User: The target is carbon monoxide dehydrogenase subunit G from Lapillicoccus, possibly one domain of it. Its sequence: MAAVVRRTVDAPVDRVWATVTDFAGYGRWIPLTRMRTDPGEPRVGWQFGGFTGLGPVGFLDSMLVTVWEPPADGVSRATFSVRKTGYVLAGWADVVLEPRDAGTRTQLTWTEEIVPRPVAVGRLLAAVADPLTERLFGRAVDAMAAEAAQAGRPA
The binder is a 94-residue minibinder. Its starting sequence: MQEEKAKEFFKERYGKDVEVEYEGEEVDEEFLEKALKEMIDIYEASEELQKELVKNPEDNSFMGYFADDKYHLWIKAEVDKNAIPTKIYIYAEN

The predicted pose of the binder on its target:
Amino acid sequence: MAAVVRRTVDAPVDRVWATVTDFAGYGRWIPLTRMRTDPGEPRVGWQFGGFTGLGPVGFLDSMLVTVWEPPADGVSRATFSVRKTGYVLAGWADVVLEPRDAGTRTQLTWTEEIVPRPVAVGRLLAAVADPLTERLFGRAVDAMAAEAAQAGRPA
Amino acid sequence: MQEEKAKEFFKERYGKDVEVEYEGEEVDEEFLEKALKEMIDIYEASEELQKELVKNPEDNSFMGYFADDKYHLWIKAEVDKNAIPTKIYIYAEN
């Protein structure tokens, strides 16, 4: 079962894109989290991971980019997708950015499924864990949206 | 030396030469060997991860994270169509 977060962000698509694709900086929004990314620019096949925890104790969530469609001149929509590639968590995420209000705001739709491995067991447990997962996930997305709105605000 | 230790691990485990890129701090070779063993033991036990990686050529790598008192160790492994590691990236930081 996938969690869905939808927000209207007071910033244009290119600003929201820059915020949500700053993967190395995700520790700003996810407590106790270290990030490591592949070098260079993201593209299909580019991988990154986050470890949330204290010292050796915690959870690894690693991802590989499967869709990469950044905003461009004349394009009204931007999107990226990832697949989880770690041995602890399975799943995926889709992030879609659509312009609103003549391009002054962005509709952010973030859909993510997180399933502990092995997946057959993890899906049985998801019905119990999903409401909490959605709440914690929504807090992180809200923090990203707030940062994007601040950065895009006229001086 | 850490690159050679990692190459030795994979040669012993799979009988193949792998490419290794090592970056960052030099860690104890014993810690590196334990991390590689744990990562690969878990990987080999996960048929579902192996199938996922070979199903899409663009999804052909997996990552692990290991730490001791001093260092954090990130390891990424690219696999071939038979789910056998072929290229290993290691980054160690304090």
């Amino acid at each position: 079962m996938a969690a869905v977060v939808r927000r209207t962000v007071d910033a244009p698509v290119d600003r929201v894109w820059a915020t949500v694709t700053d993967f190395a900086g995700y520790g700003r929004w996810i407590p106790l989290t270290r990030m490591r990314t592949d070098p260079g620019e993201p593209r299909v096949g580019w991988q990154f991971g986050g470890f949330t925890g204290l010292g050796p104790v915690g959870f690894l969530d690693s991802m590989l980019v499967t869709v990469w469609e950044p905003p461009a001149d004349g394009v009204s929509r931007a999107t990226f997708s990832v697949r989880k590639t770690g041995y602890v968590l399975a799943g995926w995420a889709d992030v879609v950015l659509e312009p609103r209000d003549a391009g002054t705001r962005t509709q952010l739709t973030w859909t993510e499924e997180i399933v502990p491995r092995p997946v057959a067991v993890g899906r049985l447990l998801a019905a119990v864990a999903d409401p909490l997962t959605e709440r914690l996930f929504g807090r992180a997305v809200d923090a990203m949206a707030a940062e994007a709105a601040q950065a895009g605000r006229p001086a | 030396m850490q690159e050679e230790k990692a190459k030795e691990f994979f040669k012993e485990r799979y009988g193949k030469d792998v490419e290794v890129e090592y970056e960052g701090e030099e860690v104890d070779e014993e810690f590196l060997e334990k991390a590689l063993k744990e990562m690969i033991d878990i990987y080999e036990a996960s048929e579902e991860l192996q199938k996922e990686l070979v199903k899409n050529p663009e999804d052909n790598s997996f990552m692990g994270y290991f730490a001791d008192d001093k260092y954090h160790l990130w390891i990424k492994a690219e696999v071939d169509k038979n789910a056998i590691p072929t290229k290993i990236y290691i980054y160690a930081e304090n």
Where on the target does it sit?

Expert: It sits on a face built mostly from strands, with loops at the edges. The target offers greasy and aromatic surface (F48, F51, L60, L64, Y87), several positive charges (R34, R36, R83, R117) and one notable negative charge, D38. In the starting design, the binder's helices put I42 and L49 against Y87, while E48 and E52 pair with R117. Its strands do much of the rest: W74 covers R34, M35, R36, G49 and G50, Y65 meets F51 and L60, K76 pairs with D38, and E93 pairs with R34. Bear in mind that the structures are models, and every verdict on binding here comes from a computed score for the interface, not from an experiment.

User: Then the starting design is the baseline. True or false: E to W at position 52, in helix 3, changes binding very little.

Expert: False; predicted binding deteriorates. In the baseline, E52 forms a salt bridge with the target's R117. The model doesn't place W52 reliably, so no new contact can be claimed. Tryptophan has no charge to offer the arginine, which may be why the design suffers. The baseline stays.

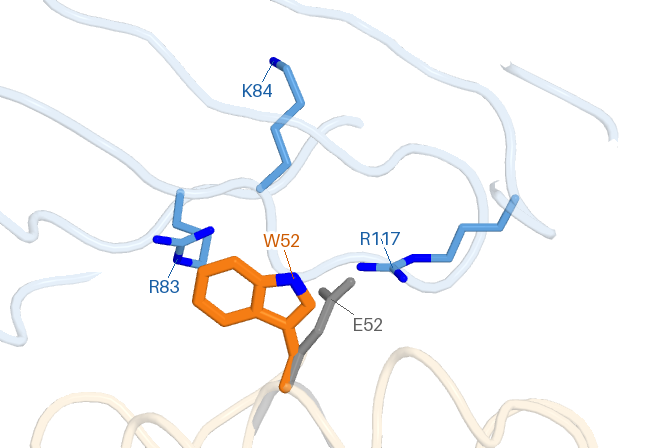
E to W at position 52, laid onto the baseline's pose, with the old side chain gray, the new one orange and the target's R83, K84 and R117 blue. The close-ups each come from a single predicted structure, whose polar contacts are dashed; a bond that most other predictions lack is treated as absent in the text.

User: What's the likely effect of a double mutation on the strands, A to R at position 67 and H to L at position 72?

Expert: Likely a loss in binding, by the prediction. A67 is a small residue resting on the target's P56, and H72 both touches and hydrogen-bonds R34. Neither replacement settles into a trustworthy position. Leucine can't make the histidine's hydrogen bond, and arginine is far bulkier than alanine, so either could contribute; the pair doesn't say which matters. The baseline is unchanged.

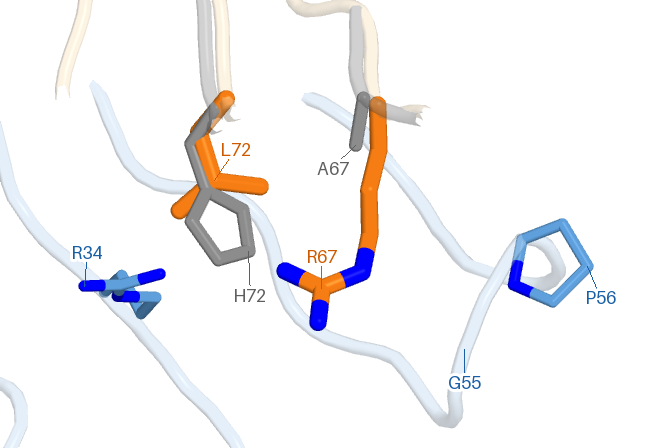
A to R at position 67 and H to L at position 72, near the target's R34, G55 and P56.

User: What verdict would you give a design with four mutations: G to D at position 64, W to Y at position 74, K to T at position 76 and N to W at position 94?

Expert: Unfavourable; binding is predicted to go down. W74 has the broadest contact in the baseline, and K76 holds a salt bridge with the target's D38. G64 and N94 make only glancing contact. The new side chains are all poorly resolved in the model. Threonine's lack of charge probably costs the link to D38, but four changes at once leave the blame shared. The baseline stands.

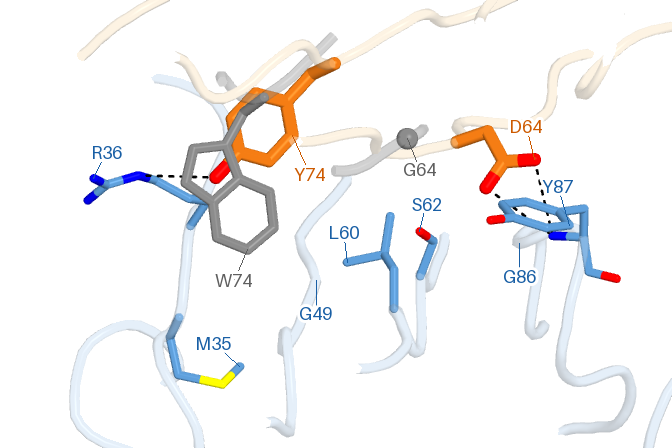
W to Y at position 74 and G to D at position 64, with the target's M35, R36, G49, L60, S62, G86 and Y87.

User: I'm tempted to drop the design with E to Q at position 52 and Y to L at position 65. Would that mean missing a better binder?

Expert: No, drop it; binding is predicted to decline. E52 pairs with the target's R117, and Y65, on strand 2, lies against F51 and L60. The variant's contacts are too uncertain to read. Glutamine keeps much of glutamate's shape but not its charge, and leucine gives up an aromatic ring, so both are plausible causes and neither is isolated. We keep the same baseline.

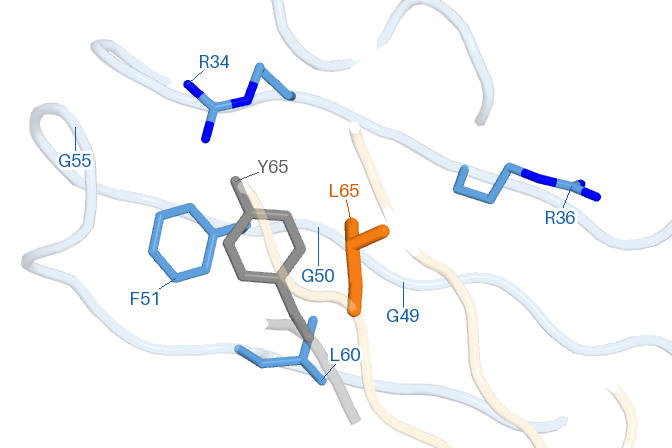
Y to L at position 65, with the target's R34, R36, G49, G50, F51, G55 and L60.

User: Imagine a design that differs from the baseline only by M to L at position 39 and S to D at position 61. How would its affinity compare?

Expert: Lower predicted affinity than the baseline. M39, in helix 2, has no lasting contact with the target. S61, on strand 2, hydrogen-bonds the target's Q47 through both its backbone and its side chain. D61 has no dependable placement, so the fate of those bonds is unclear. The added negative charge may disturb this spot, though the mutations aren't separated. The baseline doesn't move.

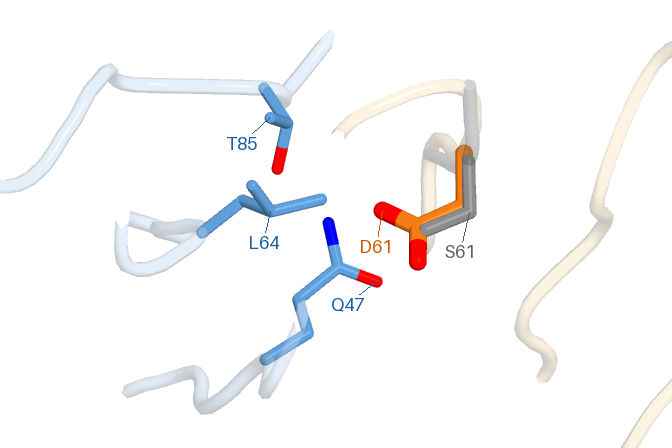
S to D at position 61, laid onto the baseline's pose, with the target's Q47, L64 and T85.

User: Does the design with L to Y at position 49 and D to Q at position 59 hold on more tightly?

Expert: Seemingly yes, according to the prediction. L49, in helix 3, touches Y87 and R117; Y49 keeps both, adds T85 and hydrogen-bonds that residue's backbone. In the loop, D59 gives up its salt bridge with R83, while Q59 keeps L64 and also reaches T85. E48 loses its salt bridge with R117 too, and M63 its contact with F48. Tyrosine's ring and hydroxyl plausibly help offset those losses, but the two mutations arrive together. Both carry forward into the new baseline.

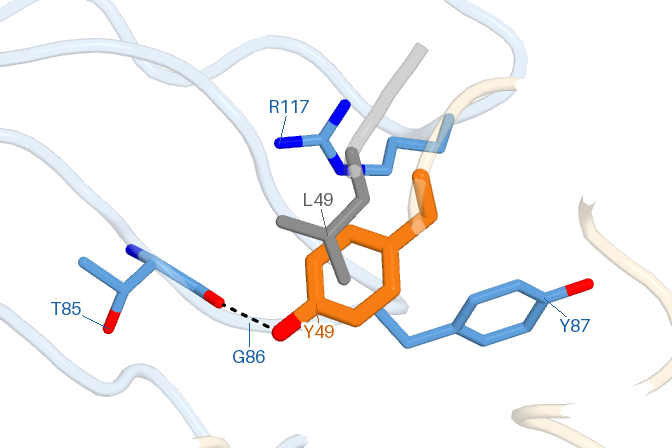
L to Y at position 49, with the target's T85, G86, Y87 and R117.

User: True or false: A to S at position 67, on strand 2, changes binding to the target very little.

Expert: False; binding is predicted to improve. In this baseline A67 has no steady contact, whereas S67 just brushes the target's G55 and P56. That is a modest change for a plain gain. Serine is still small but adds a polar group, which may suit this tight, loop-lined spot. As a single mutation, it earns the credit itself, and it joins the baseline.

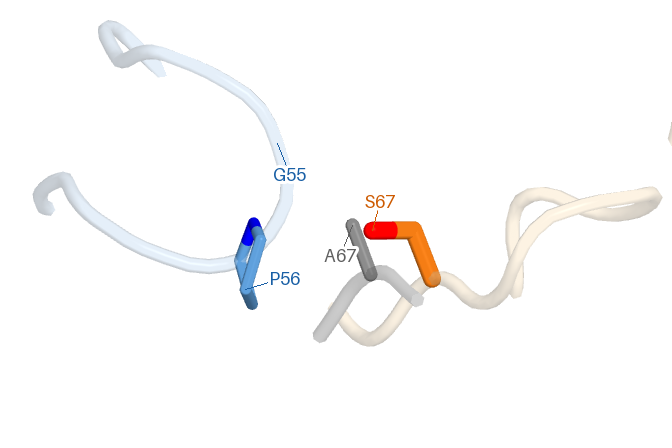
A to S at position 67, beside the target's G55 and P56.

User: What's the likely effect of E to D at position 23 and Y to G at position 49?

Expert: Likely a large loss in predicted binding. E23, on strand 1, has a salt bridge with the target's R36. Y49 covers T85, G86, Y87 and R117 and hydrogen-bonds the backbone of T85. The model gives no reliable contacts for the variant. Aspartate at least keeps the charge at 23, while glycine removes the whole side chain at 49, so the second change looks the likelier culprit, without proof. The baseline remains.

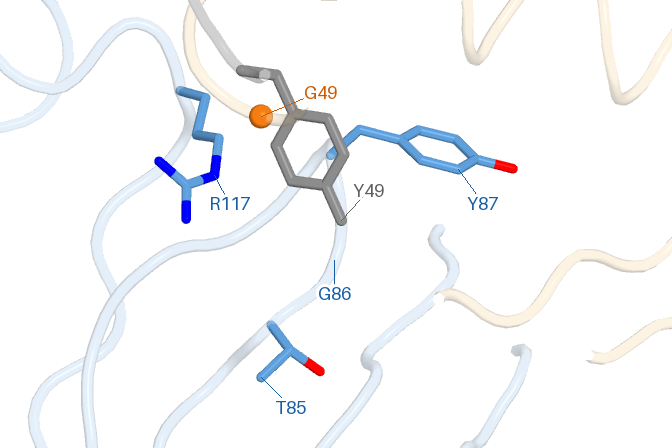
Y to G at position 49, with the target's T85, G86, Y87 and R117.

User: What verdict would you give I to L at position 42 with E to Y at position 58?

Expert: Favourable; predicted binding goes up. In helix 2, L42 rests on the target's Y87 just as I42 does. The loop residue changes more: E58 only grazes L64, while Y58 lies against both V44 and L64. A large aromatic side chain probably suits this greasy patch better than a charged one, though the test doesn't separate the two mutations. Both enter the baseline.

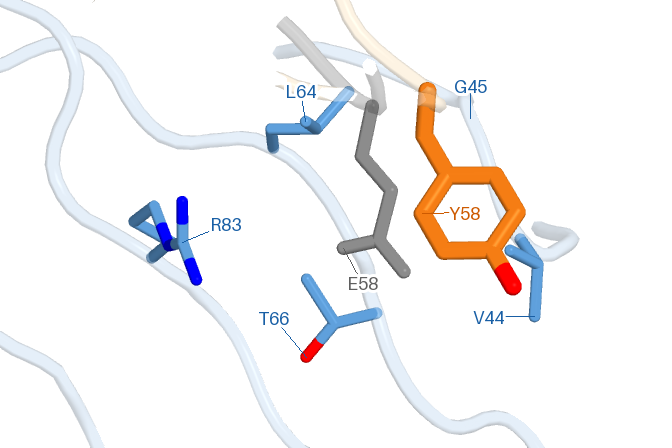
E to Y at position 58, with the target's V44, G45, L64, T66 and R83.

User: I'm tempted to drop S to T at position 46 plus W to Y at position 74. Would that mean missing a better binder?

Expert: No, drop it; binding is predicted to decline sharply. T46 keeps the loop's contact with the target's Y87. W74, however, spans R34, M35, R36, G49 and L60, and Y74 retains only R36. M63 also loses G49. Tyrosine's smaller ring likely covers too little here, which makes position 74 the stronger suspect, though not an isolated one. The baseline keeps its tryptophan.

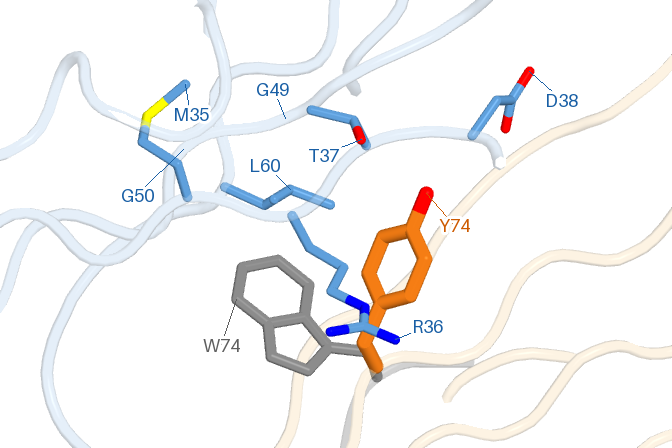
W to Y at position 74, with the target's M35, R36, T37, D38, G49, G50 and L60.

User: Imagine a design that differs from the baseline only by K to N at position 76 and Y to E at position 91. How would its affinity compare?

Expert: Lower predicted affinity. K76 gives up its salt bridge with the target's D38, and N76 hydrogen-bonds Q47 instead. On strand 4, Y91 rests on R36, while E91 forms a salt bridge with it. Y49 and M63 even pick up contacts. Losing the positive charge opposite D38 may outweigh all that, but the contact list alone doesn't settle it. The baseline holds.

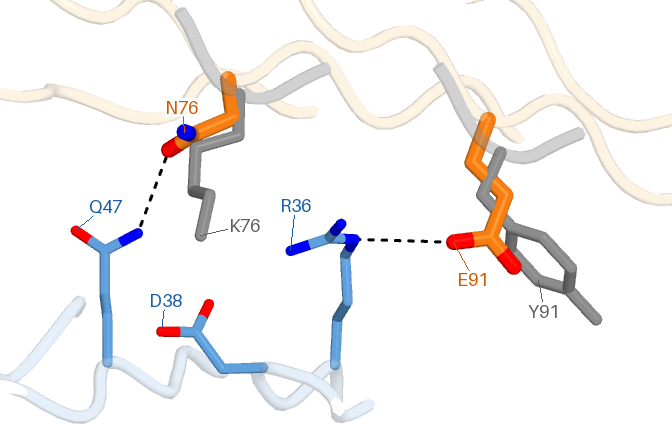
K to N at position 76 and Y to E at position 91, with the target's R36, D38 and Q47.

User: Does the design with S to G at position 61 and D to N at position 68 hold on more tightly?

Expert: Seemingly yes, in the prediction. S61 hydrogen-bonds the target's Q47 in the baseline; G61, with no side chain to use, still does so through its backbone. Position 68, also on strand 2, has no steady contact before or after. M63 gains R36. Q47 evidently doesn't need a side chain at 61 to be engaged, but the contacts don't show which mutation brings the improvement. Both join the baseline.

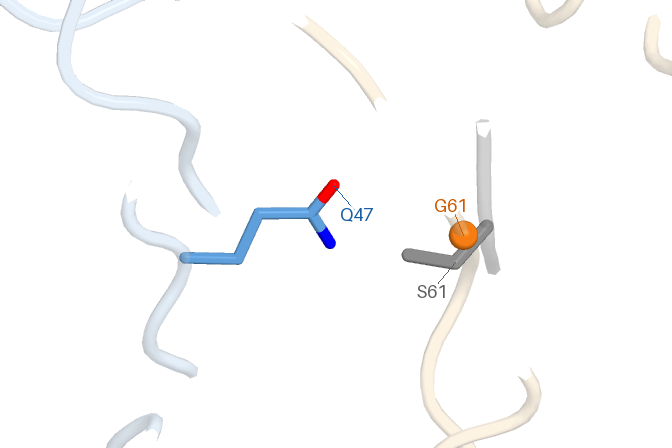
S to G at position 61, beside the target's Q47.

User: True or false: Y to H at position 43 and F to H at position 62 change binding very little.

Expert: False; predicted binding deteriorates. Oddly, both histidines look busier than what they replace. Y43 and F62 only skim the target's Y87, while H43 rests on it and H62 also hydrogen-bonds it. Elsewhere, Q59 loses L64 and T85, and M63 loses G49. Those losses may cancel the local gains, and the two mutations can't be told apart. The baseline stays.

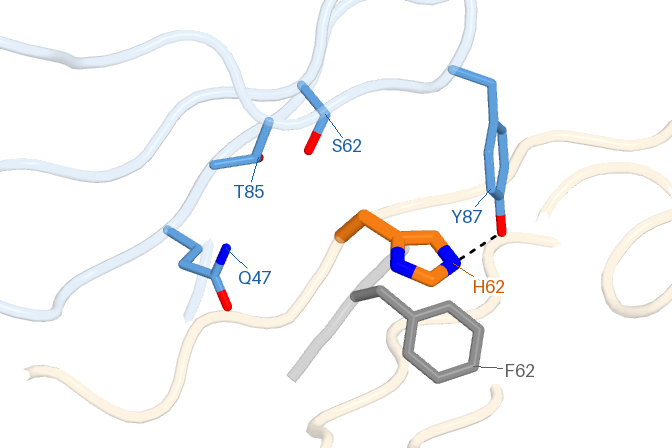
F to H at position 62, with the target's Q47, S62, T85 and Y87.

User: What's the likely effect of G to K at position 64, on strand 2?

Expert: Likely a loss in binding, by the prediction. G64 lightly touches the target's L60; K64 lies against Y87. Y49, N56 and Y58 gain contacts too, but Q59 loses L64 and T85, and M63 loses R36. A long, charged side chain where there was none probably disturbs its neighbours. This mutation stands alone, so the decline belongs to it. The baseline keeps glycine.

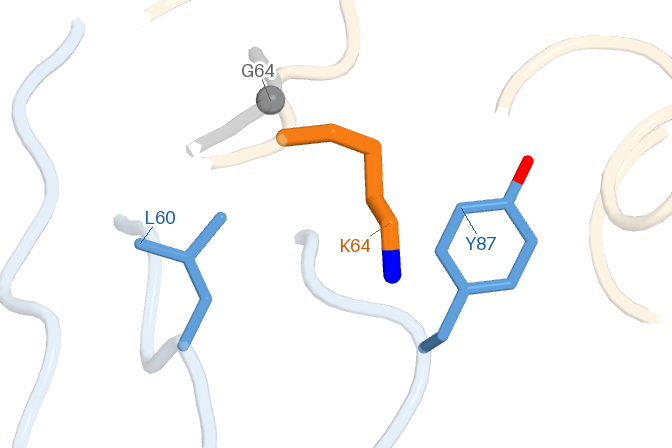
G to K at position 64, with the target's L60 and Y87.

User: What verdict would you give Q to L at position 2 and K to E at position 51?

Expert: Unfavourable; binding is predicted to go down. Neither position, in helix 1 or helix 3, has a steady contact with the target before or after the change. The contacts therefore offer no explanation, and the two mutations remain tangled. The baseline is as before.

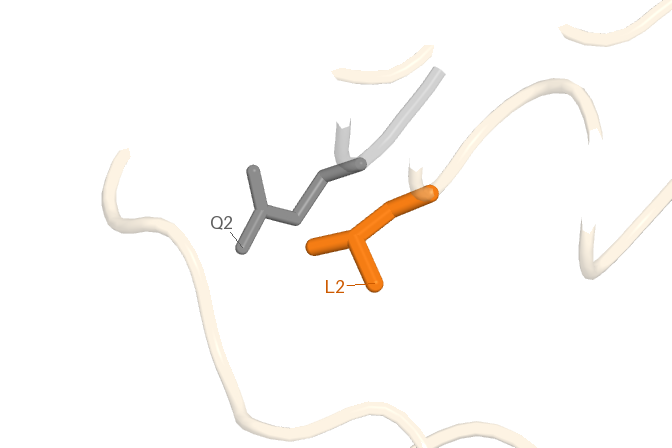
Q to L at position 2, with no target residue close enough to be drawn.

User: I'm tempted to drop a four-mutation design: Q to L at position 2, Y to L at position 58, E to I at position 78 and Y to E at position 89. Would that mean missing a better binder?

Expert: Yes, keep it; it is predicted to bind better. L58 stays on the target's V44 and adds T66, so a compact greasy side chain seems at home there. Positions 2 and 78 have no steady contact. Y89 barely meets P39, and E89 ends up near D38, a like charge that would normally be unwelcome. The gain belongs to the set, not to any one member. All four carry forward.

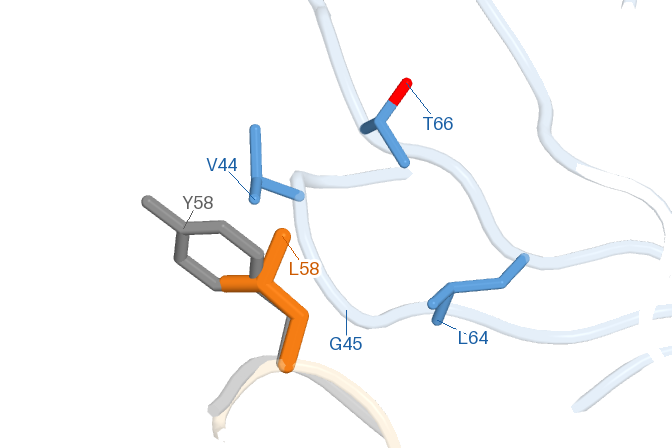
Y to L at position 58, with the target's V44, G45, L64 and T66.

User: Imagine a design that differs from this baseline only by F to Y at position 62 and K to F at position 76. How would its affinity compare?

Expert: Much lower predicted affinity. F62 only skims the target's Y87, but K76 both touches D38 and forms a salt bridge with it. The variant's own contacts can't be read with confidence. Phenylalanine has no charge to answer D38, a likely part of the trouble, though F62 changes at the same time. The baseline stays.

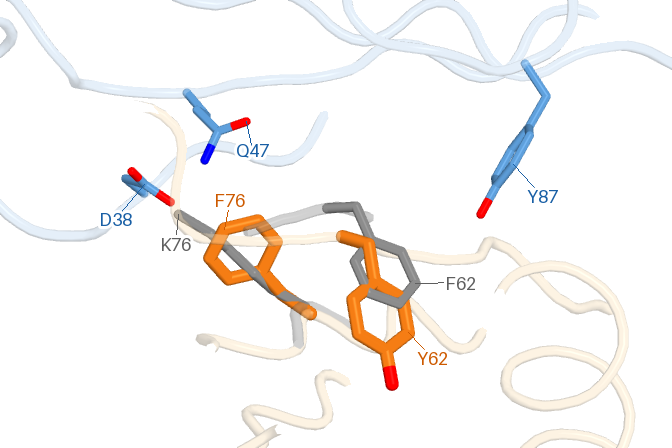
K to F at position 76 and F to Y at position 62, laid onto the baseline's pose, with the target's D38, Q47 and Y87.

User: Does E to D at position 93, on strand 4, hold on more tightly?

Expert: Seemingly not; its predicted grip stays similar. E93 and D93 both form a salt bridge with the target's R34. The shorter acid keeps the negative charge, which is probably what counts. With no gain to show, the mutation isn't carried forward.

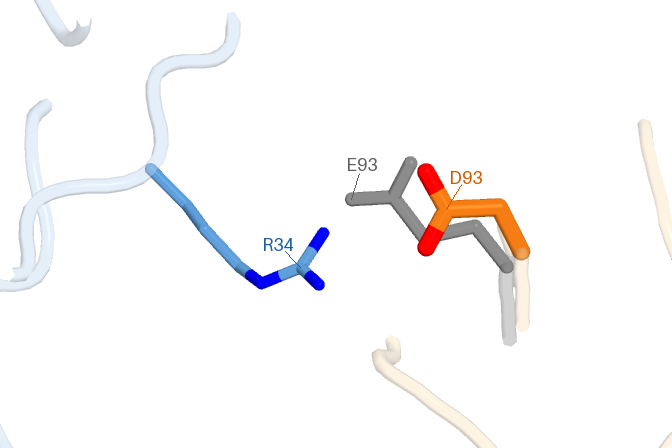
E to D at position 93, beside the target's R34.

User: So which design comes out on top?

Expert: The baseline that keeps E93, which is predicted to bind far better than the starting design. Its sequence: MLEEKAKEFFKERYGKDVEVEYEGEEVDEEFLEKALKEMIDLYEASEEYQKELVKNPLQNGFMGYFSNDKYHLWIKAIVDKNAIPTKIEIYAEN

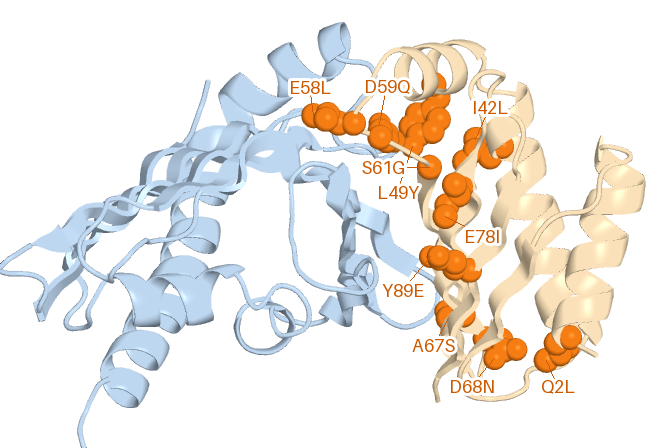
The whole final complex, with the target pale blue, the binder pale orange and the side chains that differ from the start shown as orange spheres.

User: What does this target want from a binder?

Expert: The predictions favor a broad aromatic at 74, where tryptophan spans R34 to R36 and the neighbouring strand; tyrosine loses out both times, always in company. They favor tyrosine at 49 for T85 and Y87, and a greasy side chain at 58 for V44. At 76, keep lysine opposite D38: threonine, asparagine and phenylalanine all fall short, though never tested alone. At 93, either acid serves R34.

Small residues suit the crowded stretches. Serine at 67 helps by itself, glycine at 61 still reaches Q47, and glycine at 64 is best left alone, since lysine there is harmful by itself. Avoid stripping the ring from 49, shrinking the one at 74, or putting bulk or charge at 64. More contacts don't guarantee a better prediction, either: the histidines at 43 and 62 gain some and the design still slips.